# Reading a nanobody interface, edit by edit

The surface this nanobody covered in the models consisted mainly of two short helical stretches and the loops beside them. The target was a PEP-utilising enzyme mobile domain-containing protein from the Terrabacteria group, possibly a single domain of it.

Target sequence: MPVRAEQQTGNTIKGLGASPGRVTATARVLRGPEDFGQMKQGDVLVAAITTPAWTPLFALAAAVVTDVGGPLSHSSIVAREYGVPAVLGTGVATHRIHSGDVITVDGSGGVVTLP

Starting nanobody: QVQLVESGGGLVQPGGSLRLSCVASGFSISSYAMNWFRQAPGKEREFVAGVGISGRLKYYADSVKGRFTVSRDDAKNTVYLQMNSLKPEDTGVYYCKRNDRNNNRFLWGQGTQVTVSS

Numbering runs sequentially along each chain and follows no antibody scheme. Every structure here was computed, and every outcome came from comparing predicted interfaces, with nothing measured.

At the start, the binder's CDR2 lay against target E81 and Y82, framework side chains met target A59 and L60, and CDR3 reached toward target R22. Each variant was built on the incumbent, the best design up to that point, and compared with it.

## 1. Positions 59 and 100

With Y to V at position 59 and D to T at position 100, predicted affinity increased greatly. Both edits entered the incumbent.

In CDR2, the smaller V59 still touched target T55 and P56 but no longer reached Y82. In CDR3, D100 had lacked a steady partner, whereas T100 rested against target A62. Binder N35 also gained a hydrogen bond to target Y82. Either edit could have driven the gain.

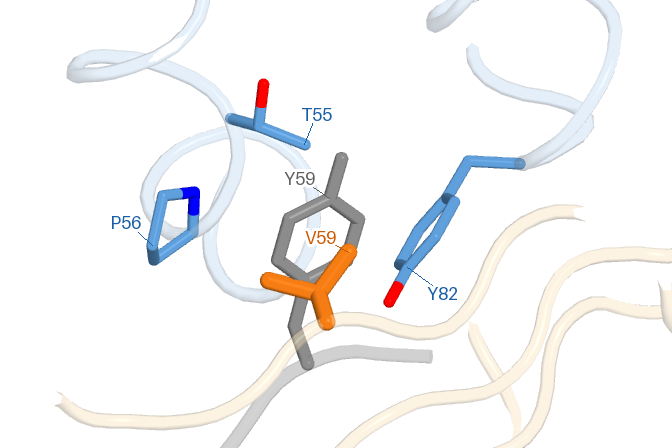
Y to V at position 59 near target T55, P56 and Y82, with the old side chain gray, the new one orange and target residues blue. Here and below, any dashes link polar atoms that lie close in one sampled model; the discussion ignores those that don't recur across predictions.

## 2. Positions 52 and 97

Predicted binding after G to A at position 52 and K to Y at position 97 was weaker.

Binder A52 pressed on target E81 and Y82, which glycine had only grazed. Binder Y97 bonded to target Q41 but gave up lysine's hydrogen bond to the A59 backbone. Binder I53, S54 and N99 lost hydrogen bonds too, suggesting that added bulk had disturbed the fit.

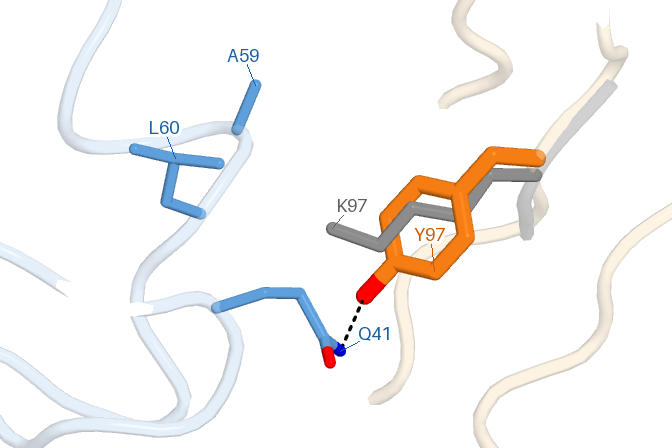
K to Y at position 97, with target Q41, A59 and L60.

## 3. Positions 102 and 103

Under N to Q at position 102 and N to Y at position 103, computed affinity hardly moved, and the incumbent stayed.

Before and after, these CDR3 residues only brushed the target around R22, so they probably contributed little.

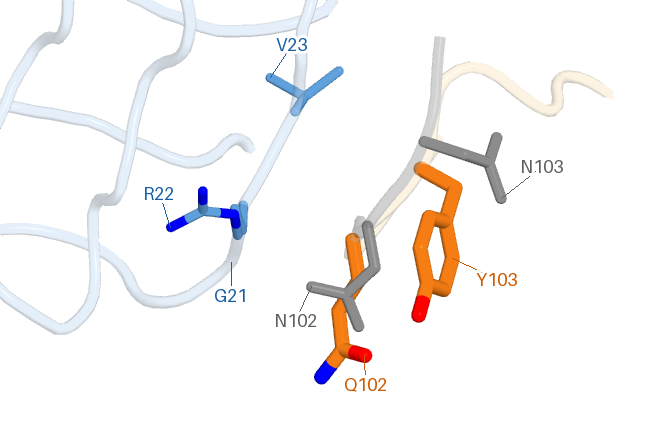
N to Q at position 102 and N to Y at position 103, with target G21, R22 and V23.

## 4. Positions 53 and 57

For the variant with I to N at position 53 and L to M at position 57, predicted affinity decreased.

Binder N53 kept the backbone bonds to target E81 and added side-chain bonds to the R80 and E81 backbone. Binder M57 covered target V78, E81 and Y82, as leucine had. The contacts did not explain the decline.

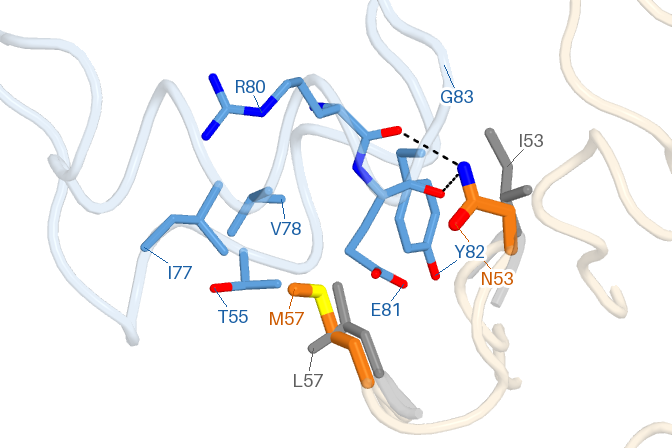
I to N at position 53 and L to M at position 57, with target V78, R80, E81 and Y82.

## 5. Positions 35 and 106

Binding after N to Y at position 35 and F to L at position 106 was modelled as weaker.

In CDR1, Y35 lay against target A59 and Y82 but lacked asparagine's hydrogen bond to Y82. In CDR3, F106 had covered target Q41 and G42, while L106 scarcely reached Q41. Either loss may have outweighed the new bonds from the CDR2 backbone to target Y82.

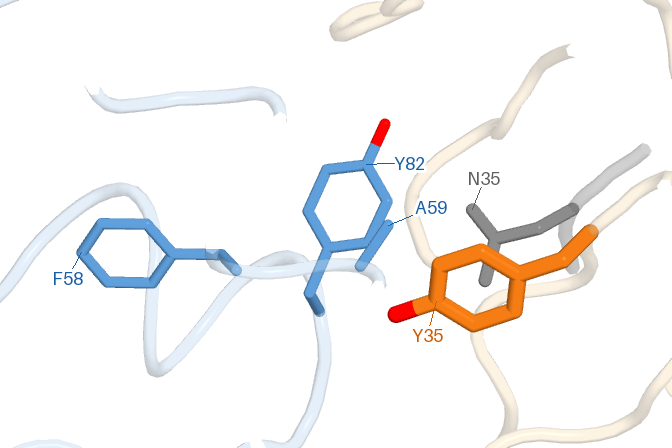
N to Y at position 35, with target F58, A59 and Y82.

## 6. Positions 53 and 103

Under I to D at position 53 and N to M at position 103, predicted affinity moved sharply downward.

Binder I53 had rested on target E81, and D53 put a negative charge beside that glutamate instead. Repulsion was the likely cost, although the edit was not tested alone. New contacts from binder M103 to target V23, A25 and A62 did not compensate.

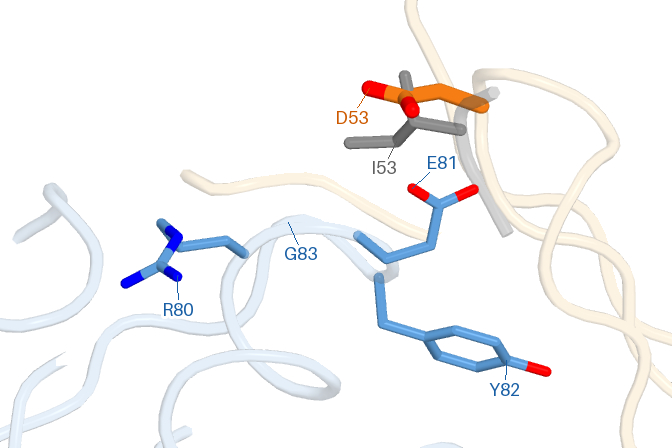
I to D at position 53, with target R80, E81 and Y82.

## 7. Positions 59 and 100

With V to Y at position 59 and T to S at position 100, computed affinity increased. This variant became the incumbent.

The restored Y59 traded target P56 for V78 and Y82, which binder L57 released. Binder S100 left target A62 and only skimmed its surroundings. The design now differed from the start solely by D to S at position 100, so that edit accounted for the net gain, perhaps by removing an unpaired charge near the interface.

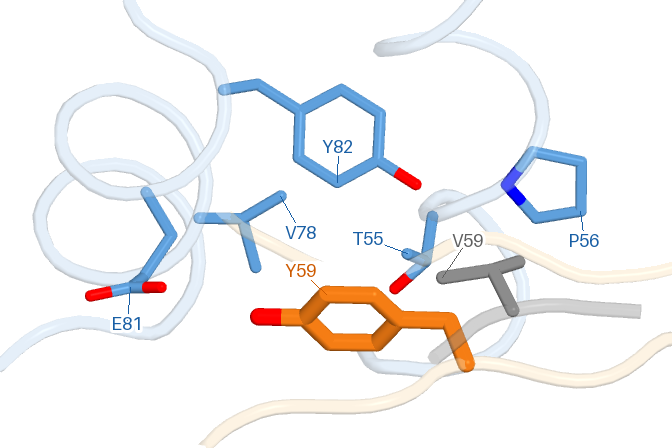
V to Y at position 59, with target T55, P56, V78 and Y82.

## 8. Position 53

Predicted binding after I to R at position 53 was weaker.

An opposite charge might seem to suit target E81, but binder R53 formed no salt bridge. It bonded to the target R80 backbone and lost isoleucine's packing on E81. All the polar replacements here had come with declines, suggesting a preference for a nonpolar side chain.

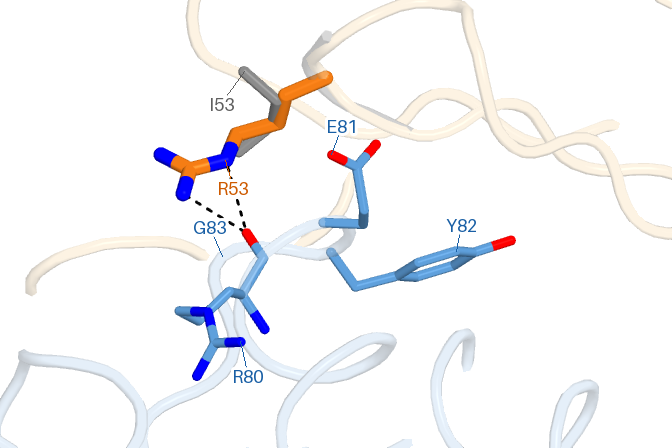
I to R at position 53, with target R80, E81 and Y82.

## 9. Positions 54 and 100

Under S to P at position 54 and S to G at position 100, expected affinity fell steeply.

The complex could not be modelled reliably, leaving the new contacts unknown. Binder S54 had bonded to target E81 through both backbone and side chain, and proline offers neither an amide hydrogen nor a hydroxyl. Glycine may also have loosened CDR3.

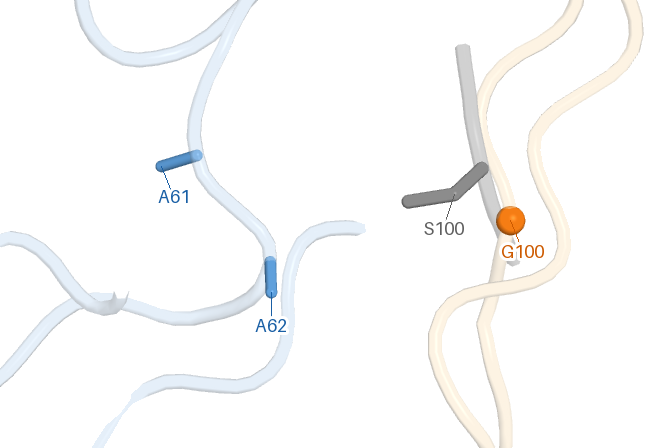
S to G at position 100, with target A61 and A62.

## 10. Positions 35 and 57

With N to Y at position 35 and L to Y at position 57, predicted affinity decreased greatly.

Binder Y57 added target I77 to its contact with E81, but Y35 again lacked the hydrogen bond to target Y82, and binder F106 left target L60. The repeat cast suspicion on tyrosine at position 35 without isolating it.

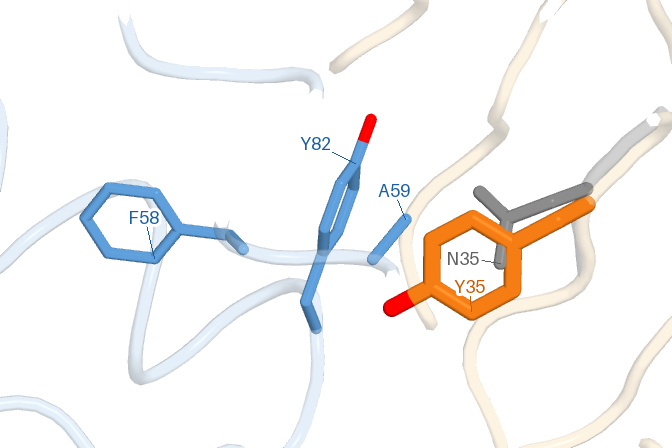
N to Y at position 35, with target F58, A59 and Y82.

## 11. Positions 33 and 100

Modelled binding after A to G at position 33 and S to D at position 100 was much weaker.

Without its methyl group, CDR1 residue 33 hardly met target Y82, and binder N35 also let go of that ring. The returning D100 again found no steady partner. Lost packing and the restored charge could both have mattered.

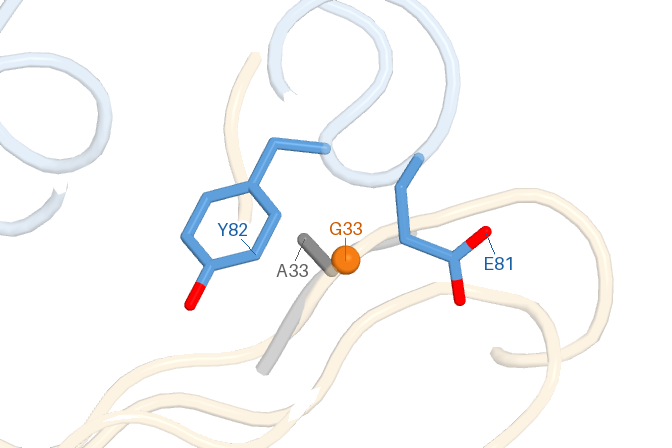
A to G at position 33, with target E81 and Y82.

## 12. Position 55

Under G to F at position 55, predicted affinity stayed about level, and the edit was not kept.

Binder F55 leaned on target E81, which glycine had barely reached. The backbone of binder residues 55 to 57 gained hydrogen bonds to E81 while I53 and S54 gave some up, apparently an even exchange.

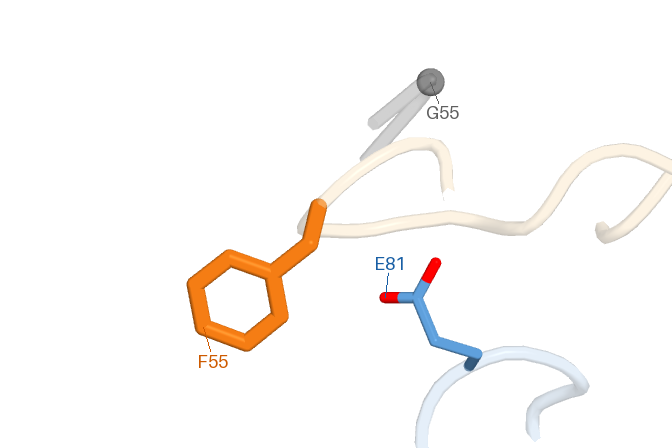
G to F at position 55 beside target E81, with the old binder laid onto the new pose.

## 13. Position 99

For the N to M variant at position 99, computed affinity decreased markedly.

In CDR3, N99 had touched target A59 and Y82 and bonded to the Y82 backbone. Methionine kept only the A59 contact, and binder N35 lost its hold on Y82 too. This lone edit suggested that the site needed a compact polar side chain.

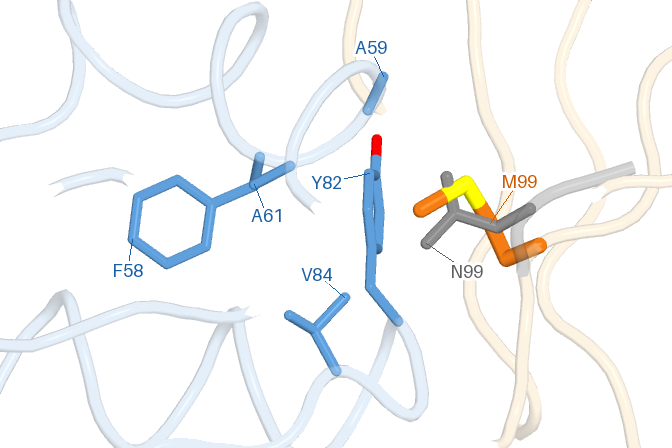
N to M at position 99, with target F58, A59 and Y82.

## 14. Positions 59 and 102

Predicted binding after Y to G at position 59 and N to S at position 102 was far weaker.

Glycine gave up the ring's packing on target T55, V78 and Y82, and binder N35 lost its contacts with Y82. Binder L57 partly filled in. Position 102 remained marginal, making the missing ring the likelier cause.

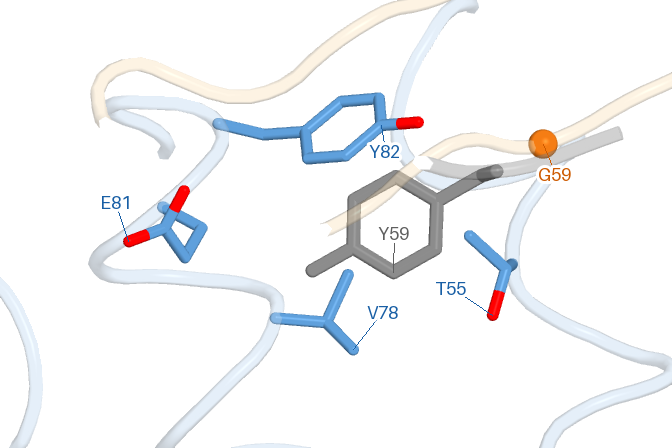
Y to G at position 59, with target T55, V78 and Y82.

## 15. Position 105

Under R to P at position 105, predicted affinity moved upward, and the variant became the incumbent.

Neither residue made steady contact with the target, so the effect was presumably indirect. Proline restricts the backbone and may have steadied CDR3. Binder N99 switched its hydrogen bond from the backbone of target Y82 to that of F58.

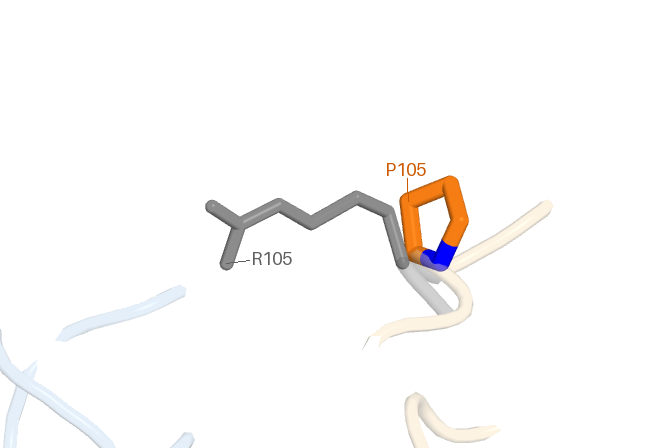
R to P at position 105, with no target residue close enough to be drawn.

## 16. Position 106

The F to N variant at position 106 showed a large decrease in expected affinity.

Binder F106 had spanned target Q41, L60 and A61, whereas asparagine reached only Q41. Binder K97 also lost its bond to target Q41. Together with the earlier leucine variant, this suggested that the largely nonpolar patch needed a broad ring.

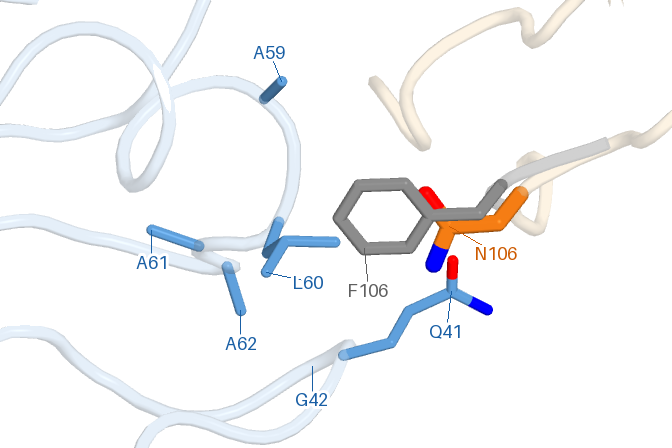
F to N at position 106, with target Q41, L60 and A61.

## 17. Positions 59 and 99

Computed binding after Y to F at position 59 and N to F at position 99 was much weaker.

Binder Y59 had by then been bonding to the target P52 backbone. Lacking the hydroxyl, F59 shifted toward target V78 and Y82. Binder F99 spread over target F58, A59, Y82 and V84 but forfeited its backbone partner's hydrogen bond. Extra packing apparently could not replace these polar contacts.

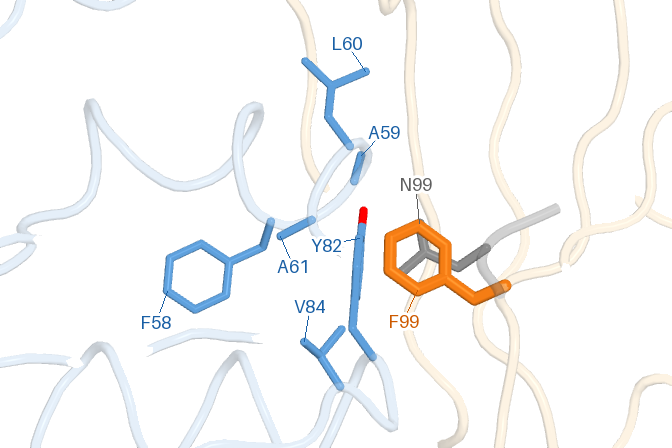
N to F at position 99, with target F58, A59, Y82 and V84.

## 18. Positions 33 and 59

Under A to I at position 33 and Y to L at position 59, predicted affinity dropped sharply.

No trustworthy binding arrangement emerged. Isoleucine may have crowded target Y82, where alanine had fitted, and leucine could not supply tyrosine's hydrogen bond to target P52.

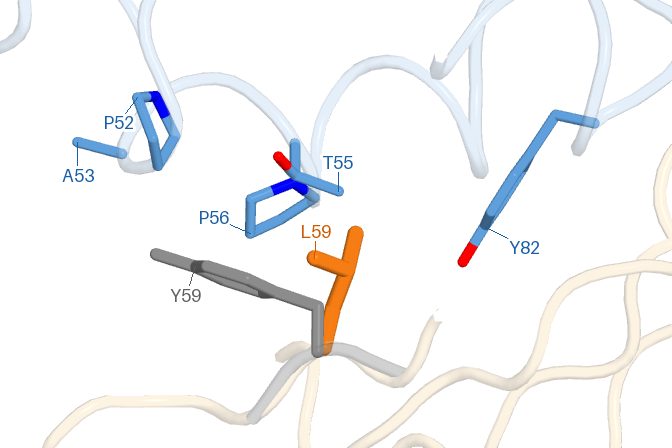
Y to L at position 59 near target P52, T55 and P56, with the variant laid onto the earlier design's pose.

## 19. Positions 52 and 101

With G to V at position 52 and R to G at position 101, predicted affinity decreased greatly.

The binder's placement was too uncertain to read contacts. Binder G52 had sat beside target E81 and Y82, perhaps with no room for valine, while R101 had rested on target G83. Neither edit could be singled out.

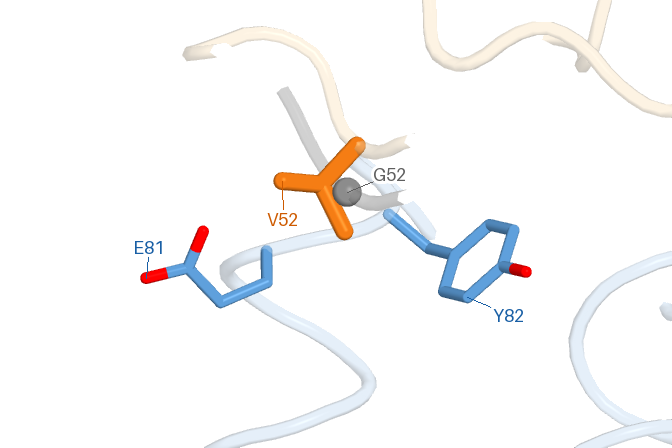
G to V at position 52, with target E81 and Y82.

## What this target wants from a binder

The best design was variant 15, which carried D to S at position 100 and R to P at position 105. Its modelled interface was confident, and its predicted binding far exceeded that of the starting design.

Final nanobody: QVQLVESGGGLVQPGGSLRLSCVASGFSISSYAMNWFRQAPGKEREFVAGVGISGRLKYYADSVKGRFTVSRDDAKNTVYLQMNSLKPEDTGVYYCKRNSRNNNPFLWGQGTQVTVSS

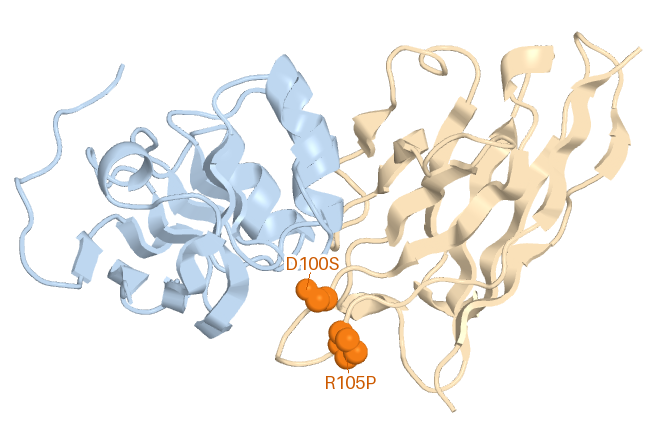
The whole final complex, with the target pale blue, the binder pale orange and side chains that differ from the start as orange spheres.

The predictions favored a close fit around target Y82 and E81. On the binder, that meant small A33 and G52, hydrogen-bonding N35, N99 and S54, and nonpolar I53. Binder Y59 covered target P52, T55 and P56, though valine had been accommodated earlier. Binder F37, F47 and F106 supplied aromatic rings for the patch around target A59 and L60, with K97 bonding to target Q41. The evidence was clearest at positions 53, 99 and 106, where edits were tested alone.

Beside the contact surface, the predictions favored small, neutral S100 and rigid P105. They argued against charge at position 53, aspartate at 100, a smaller side chain at 106, and trading the hydrogen bonds around target Y82 for bulk.